The surface this binder covers is a run of strands and the loops between them, with a touch of helix at one side. It is studded with arginines and lysines, and between those charges lie greasy patches of phenylalanine, leucine and isoleucine. A binder here has to answer both characters at once.

The target is a tail tube protein, the kind of subunit that stacks into the tube of a phage tail, and the sequence shown may be one domain of it. The binder is a nanobody, a single antibody domain that makes contact mainly through three loops, CDR1, CDR2 and CDR3.

Target sequence: MAFNNTPSDLVIEDARLLFTNFAGSSTRFNPDGGKREFSVAIPLNLVEDLERDGWNVKYRKNKDGEFDPERPYLGVKVSYKFRAPAIWLVTGGRKQLLTEDTVGTLDNITIKTADVVIHPSVYDIRGQKGISAYVKELYVVMDDESASFAAKYAELD
Starting nanobody: DVQLVESGGGLVQPGGSLRLSCAYSGSGVKVYFVDWYRQAPGKERELVAGIEVAYGPSADSTNYADSVKGRFTISRDSAKNTVYLQMNSLKPEDTAVYYCNAEASGGSEGENYWGQGTQVTVSS

The predicted pose of the binder on its target:
Amino acid sequence: MAFNNTPSDLVIEDARLLFTNFAGSSTRFNPDGGKREFSVAIPLNLVEDLERDGWNVKYRKNKDGEFDPERPYLGVKVSYKFRAPAIWLVTGGRKQLLTEDTVGTLDNITIKTADVVIHPSVYDIRGQKGISAYVKELYVVMDDESASFAAKYAELD
Amino acid sequence: DVQLVESGGGLVQPGGSLRLSCAYSGSGVKVYFVDWYRQAPGKERELVAGIEVAYGPSADSTNYADSVKGRFTISRDSAKNTVYLQMNSLKPEDTAVYYCNAEASGGSEGENYWGQGTQVTVSS
């Protein structure tokens, strides 16, 4: 596969984030921890274009262990090592930029909606080429019963 | 680690109703999906109903097996971390062990946790 052109950033509005580990906590499959990542459900109508452009679209497994073509997703990495992503927590009509030290709080909230911009990073390892997905921008709207009351009065500035 | 406890099973006559409960708990692990499965003797385990629980109640998404649509309703109480399966118009073919499954954070993919099951028997 020859990559003469890198695909454009992927924008998904009203994205569903799954299995988040913004904190980089240890897990059964990564017992040492340190990997900040999450999954994003992919709208079915985007799958063909994304696969053609070289994105590594994966599919969730049924309980029988077979891949389900109706549930595509991308694994997305969160890295602060080169250029920090702009990750925002939105509550009560206000937004707060999260830092490497605070982004882990996203693992512990109830999400209402999210909008995400994903940057493709092309790699070539011993002739095996592909795309790693990195979050560039993320807005996470928190779902909180008290937030609707606070948001109502925040409009009064 | 996620722990799941099912309850509410029992013996009921055809046309009757039961409500199953699945209480889930776990420190440091966020649950995204809770599903009910059932397995009758000699048959493979099958999905009955599922609900997404990681988002707020206005964003709940549910799904049902065709064989139970219109008769079964899945719901949750987010304050109690409990999912319910209301089973109405029960038929003998609904006889099975009902299992609760939670799909939760475990890395880049979800991890599945299973309860011990609760027996539902629909018989005259």

Residues are numbered straight along each chain as shown, not by an antibody scheme. Everything that follows, the structures as well as the verdicts, was computed by a model; nothing was measured at the bench. Whether any of these designs really binds is unknown.

In the starting model, CDR1 put Y32 and F33 against the target's L18 and F19, while D35 paired its charge with the target's K63. In CDR2, E52 formed a salt bridge with the target's R16, and Y55 lay over R16, I111 and K112. CDR3 ran past F19, E37 and F29. Each trial altered the best design so far, the incumbent, and mutations were carried forward only when the result beat it.

Trial 1 was S108G+E111V, both in CDR3. The pair came out ahead in the prediction and became the incumbent. S108 had rested on the target's E37, with its backbone hydrogen-bonded to S39. G108 kept the S39 bond and added a backbone-to-backbone bond with F19. At 111, the glutamate's salt bridge with R28 was gone, and valine sat against F29. A nonpolar side chain plausibly suits that aromatic neighbor, but this trial can't divide the credit between the two mutations.

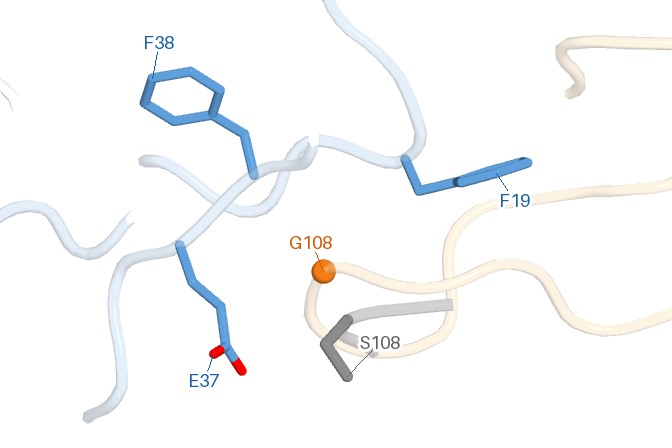
Close-up of S108G, with the old side chain in gray, the new residue in orange and the target's F19, E37 and F38 in blue. These views use one predicted model apiece and draw its polar contacts as dashes; the discussion ignores those that don't recur across predictions.

Trial 2 was A104P, also in CDR3. It was a far poorer predicted binder, so the incumbent stood. A104 had only grazed the target's F19, and the model could not place P104 with any confidence. The contacts therefore don't explain the drop; proline's rigid backbone may not suit this loop.

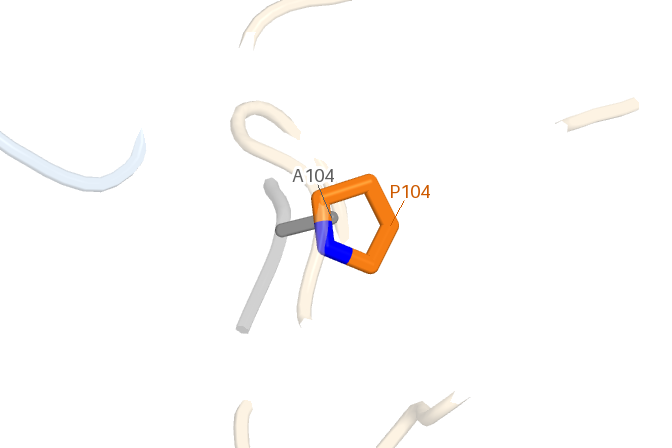
Close-up of A104P, where no target residue lies close enough to be drawn.

Trial 3 was G107L, and it was inferior by the score. L107 did gain something to touch, the target's F29 and N30, and the binder's N112 picked up a hydrogen bond to K63. But S105 lost its packing against F19 and its bond to the backbone of T20, and G108 lost its backbone pairing with F19. The likely reading is that leucine's bulk disturbed more than it added.

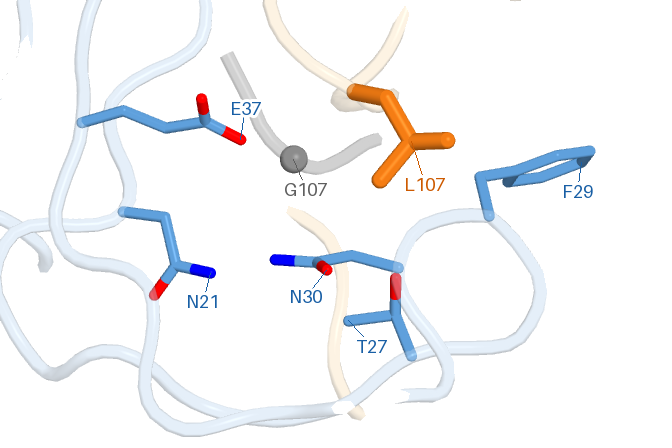
Close-up of G107L beside the target's N21, T27, F29, N30 and E37.

Trial 4 was G108A, at a position already changed once. The modelled interaction got weaker. A108 touched E37 and held the backbone bond to S39, but the pairing with F19 disappeared. Nearby, E109 lost its salt bridge with the target's K58 and its packing on Y73, though G106 gained a backbone pairing with F29. Perhaps one methyl group is too small to repay what was given up.

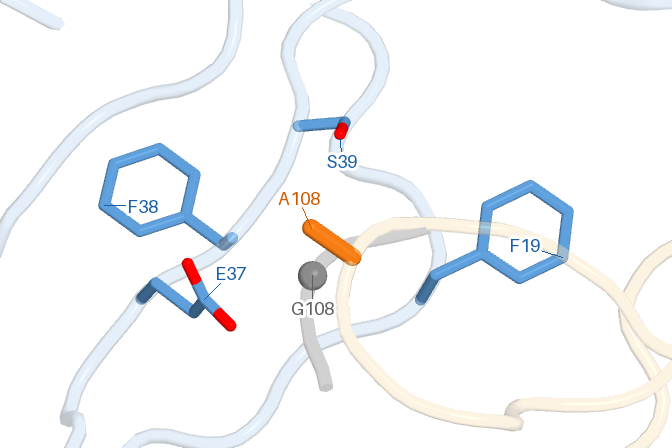
Close-up of G108A with the target's F19, E37, F38 and S39.

Trial 5 was V111D, which put an acid back at 111. This one underperformed in silico. On paper it looked generous: D111 formed a salt bridge with R28 and still lay against F29, while N112 and W114 both gained contacts with K63. The only listed loss was E109's packing on Y73. One inference is that the new charge pair did not cover the cost of holding a charged group beside an aromatic ring.

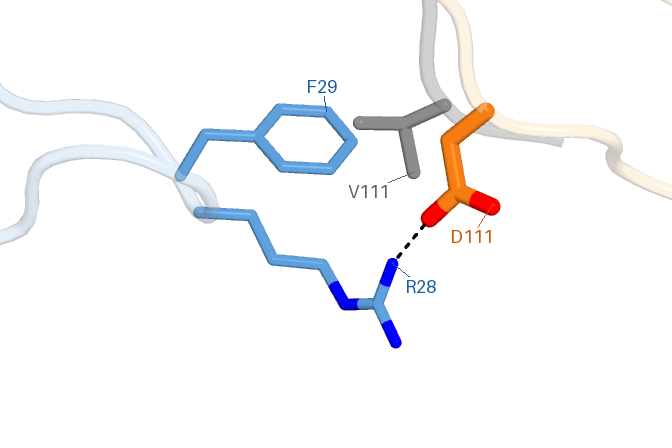
Close-up of V111D with the target's R28 and F29.

Trial 6 was Y32V, in CDR1. By the score it was far inferior. Y32 had been one of the busiest residues in the incumbent, lying on L18 and F19 while its side chain hydrogen-bonded to T20 and to the backbone of F19 and T20. For V32 the model found no placement it trusted. Valine has neither the ring nor the hydroxyl, which probably accounts for much of the loss.

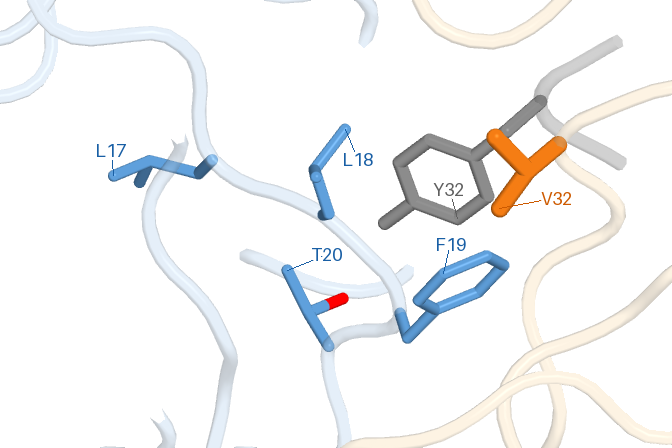
Close-up of Y32V with the target's L17, L18, F19 and T20.

Trial 7 was F33D, next door in CDR1. It came out far behind in the prediction, even though D33 made salt bridges with two target arginines, R60 and R71. F33 had covered L18, F19 and R60. With aspartate there, Y32 lost its hydrogen bonds to T20, and Y55 came away from R16. The charge matched the arginines, but it presumably could not replace an aromatic ring over L18 and F19.

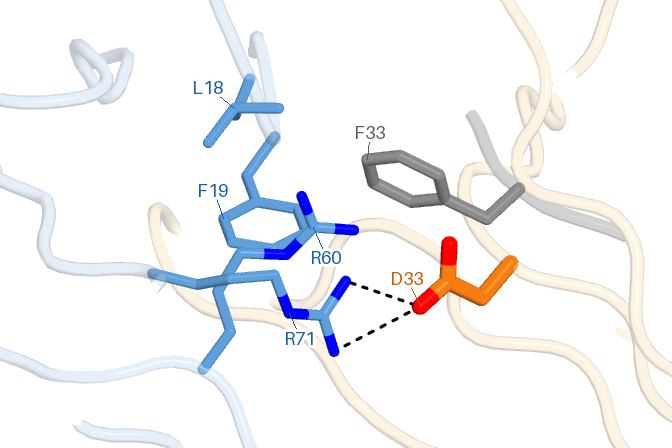
Close-up of F33D with the target's L18, F19, R60 and R71.

Trial 8 was Y55F, in CDR2. Here the prediction hardly moved, and the incumbent was kept. The mutation removed only a hydroxyl, and with it the hydrogen bond to the backbone of L17. F55 still lay on R16, and touched L18 where tyrosine had touched I111. The ring seems to matter more here than the hydroxyl.

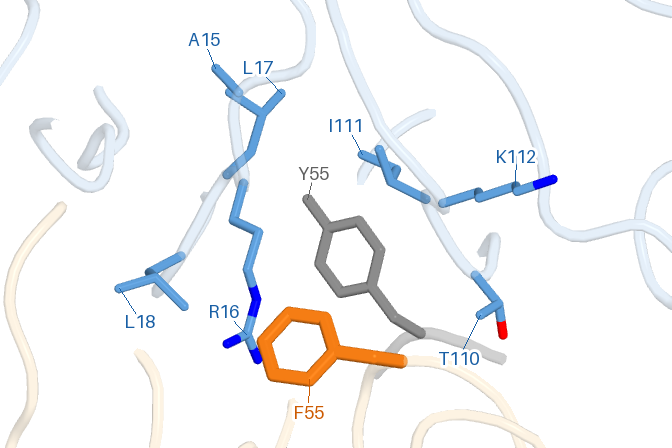
Close-up of Y55F with the target's A15, R16, L17, L18, T110, I111 and K112.

Trial 9 was Y55M+A104V, joining CDR2 and CDR3. The double mutant was a poorer predicted binder. M55 kept only a glancing contact with T110, having lost R16, I111 and the bond to L17. V104 grazed F19 much as alanine had. The visible damage was at 55, where a flexible chain had replaced a flat ring, but the trial does not separate the two.

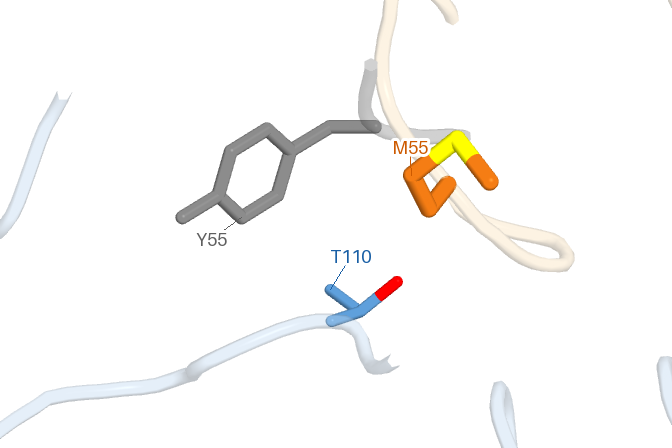
Close-up of Y55M near the target's T110, with the old binder laid onto the new pose.

Trial 10 was F33I+G110Y, one mutation in CDR1 and one in CDR3. The modelled interaction got much weaker. Neither new residue could be placed with confidence, so there are no new contacts to reason from. F33 had covered L18, F19 and R60, whereas G110 had merely brushed F19. Losing the ring at 33 may have hurt, and so may adding one at 110.

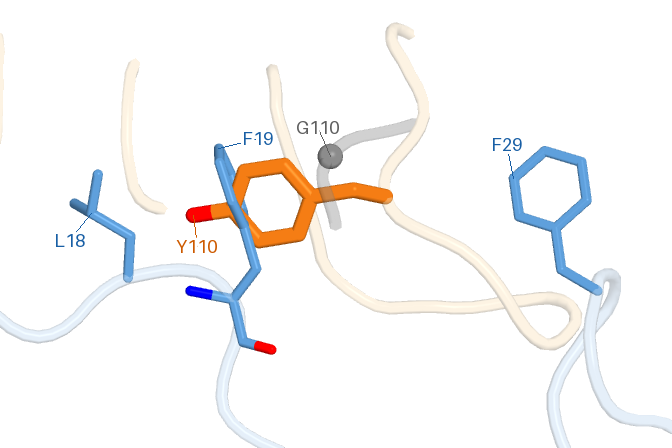
Close-up of G110Y near the target's L18, F19 and F29, with the variant laid onto the earlier design's pose.

Trial 11 was K30F, in CDR1. It underperformed badly in silico. The lysine side chain had hydrogen-bonded to the backbone of I109. F30 cannot make that bond, and it made only slight contact with D107, N108 and I109. The whole pose shifted, and E109 in CDR3 let go of Y73. Losing the polar group is the simplest explanation on offer.

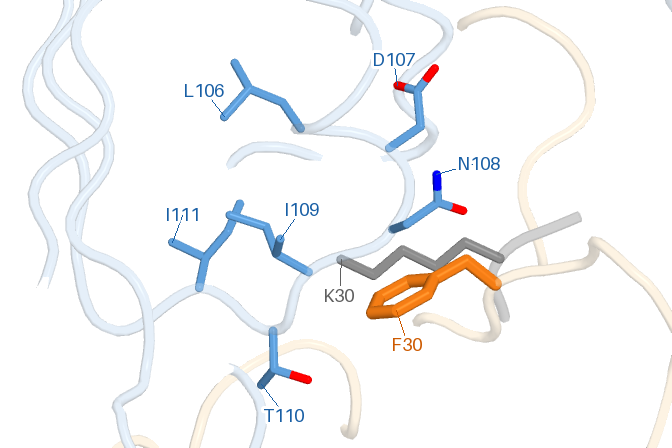
Close-up of K30F with the target's L106, D107, N108, I109, T110 and I111.

Trial 12 was Y32L, a return to the CDR1 tyrosine. Again the result was far inferior by the score, and again the model settled on no reliable placement. Leucine is larger than valine, yet it too lacks the ring and the hydroxyl. That fits the earlier reading of this position.

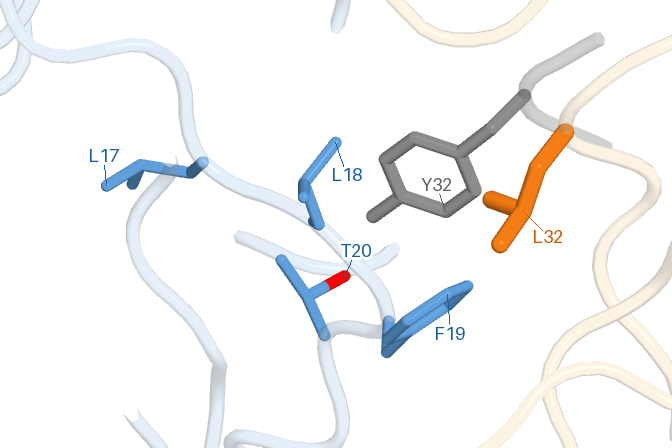
Close-up of Y32L with the target's L17, L18, F19 and T20.

Trial 13 was E52D, in CDR2. It finished level with the incumbent, which stayed in place. Both acids formed the salt bridge with R16. The side chain was one carbon shorter but carried the same charge, and the charge appears to be what counts.

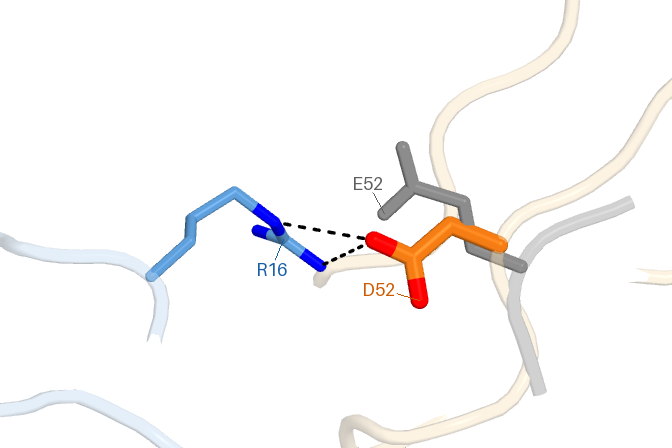
Close-up of E52D with the target's R16.

Trial 14 was A104Y+S105L, two neighbors in CDR3. Together they made a far poorer predicted binder. S105 had rested on F19 and hydrogen-bonded to the backbone of T20, a bond leucine's side chain cannot make. Neither new residue had a trustworthy position, so the blame can't be shared out.

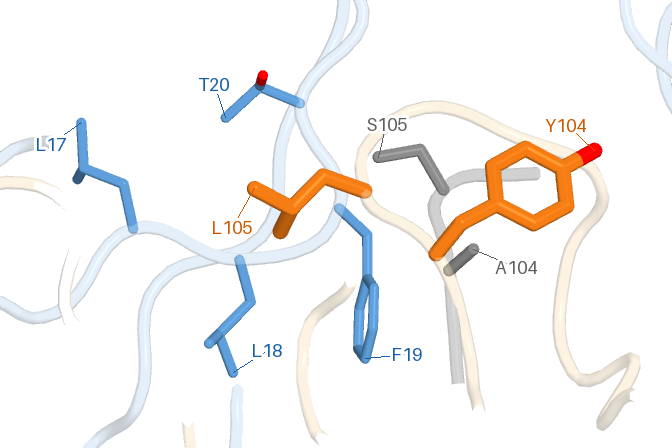
Close-up of A104Y+S105L near the target's L17, L18, F19 and T20, with the variant laid onto the earlier design's pose.

Trial 15 was D35I+Y113I, in CDR1 and CDR3. The pair fell far behind in the prediction. D35 had held a salt bridge with K63, while Y113 had just brushed R28. Neither isoleucine kept a steady contact with the target. An uncharged side chain cannot pair with K63, which may explain part of the fall, though the two mutations were never tested apart.

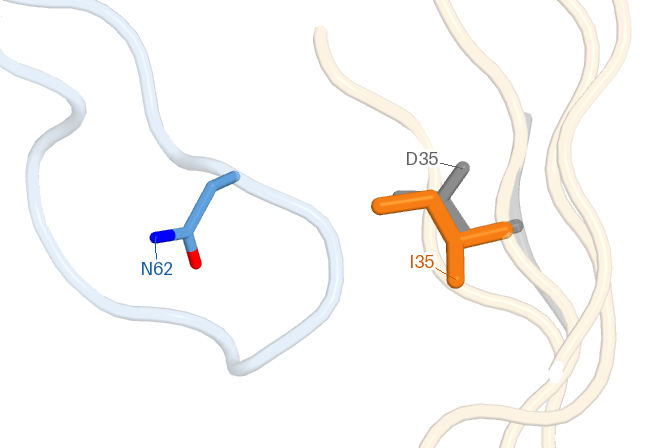
Close-up of D35I near the target's N62, with the old binder laid onto the new pose.

Trial 16 was G110R, in CDR3. The modelled interaction was much weaker. R110 did lie against F19, and E109 and W114 found new partners in R28 and K63. Against that, G108 lost its backbone bonds to both F19 and S39, and S105 lost T20. A long side chain where there had been none probably pushed its neighbors out of place.

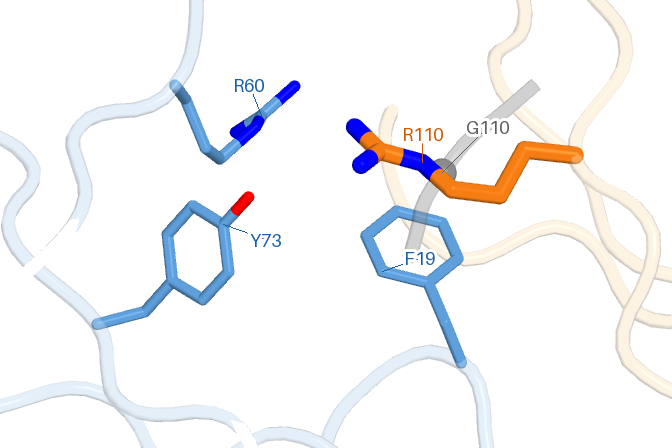
Close-up of G110R with the target's F19, R60 and Y73.

Trial 17 was G108L, in CDR3. It outperformed the incumbent in silico and replaced it. L108 gave up the backbone pairing with F19 but kept the one to S39, and its side chain spread over E37, F38 and G75. Backbone pairings also appeared between A54 and I111 and between G106 and F29, while S105 lost T20 and E109 lost K58. Leucine has the nonpolar reach that alanine lacked, which may be why it fared differently here.

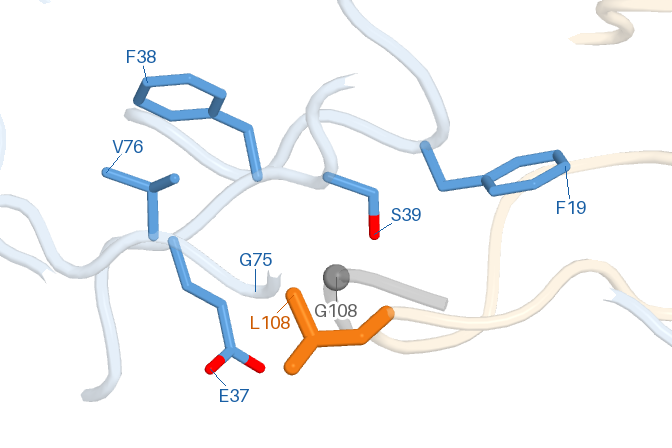
Close-up of G108L with the target's F19, E37, F38, S39, G75 and V76.

That was the last trial, and its design is the overall best. It carries two changes from the start, S108L and E111V, and is predicted to be a far better binder than the starting nanobody, with moderate confidence in the modelled interface.

Final nanobody: DVQLVESGGGLVQPGGSLRLSCAYSGSGVKVYFVDWYRQAPGKERELVAGIEVAYGPSADSTNYADSVKGRFTISRDSAKNTVYLQMNSLKPEDTAVYYCNAEASGGLEGVNYWGQGTQVTVSS

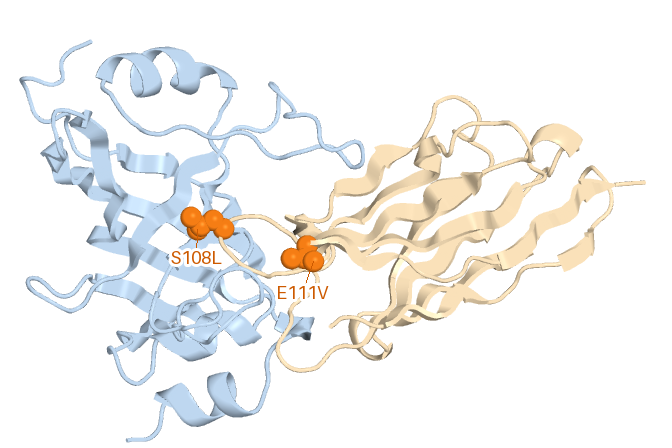
The whole final complex, with the target in pale blue, the binder in pale orange, and the side chains at 108 and 111, which differ from the start, as orange spheres.

So what does this target want from a binder? The predictions favor aromatic rings over L18 and F19. Y32 should stay a tyrosine, since both aliphatic replacements fell far behind. F33 looks equally important: aspartate failed there alone, and isoleucine failed in company. At 55 a ring seems to be enough, with or without its hydroxyl.

The basic residues want acids at particular places. At 52, either acid served R16 equally well. D35 probably matters for K63, though it was only tested alongside another change. More charge is not always better, as the salt bridges gained at 33 and 111 showed. K30 earns its place through a polar bond to the backbone of I109.

In CDR3, the predictions favor leucine at 108, reaching over E37, F38 and G75, and valine rather than aspartate at 111, against F29. Keep 107 and 110 as glycine: leucine hurt at the first and arginine at the second. Avoid proline at 104, and be wary of larger residues at 104 and 105, where the evidence comes only from combined mutations.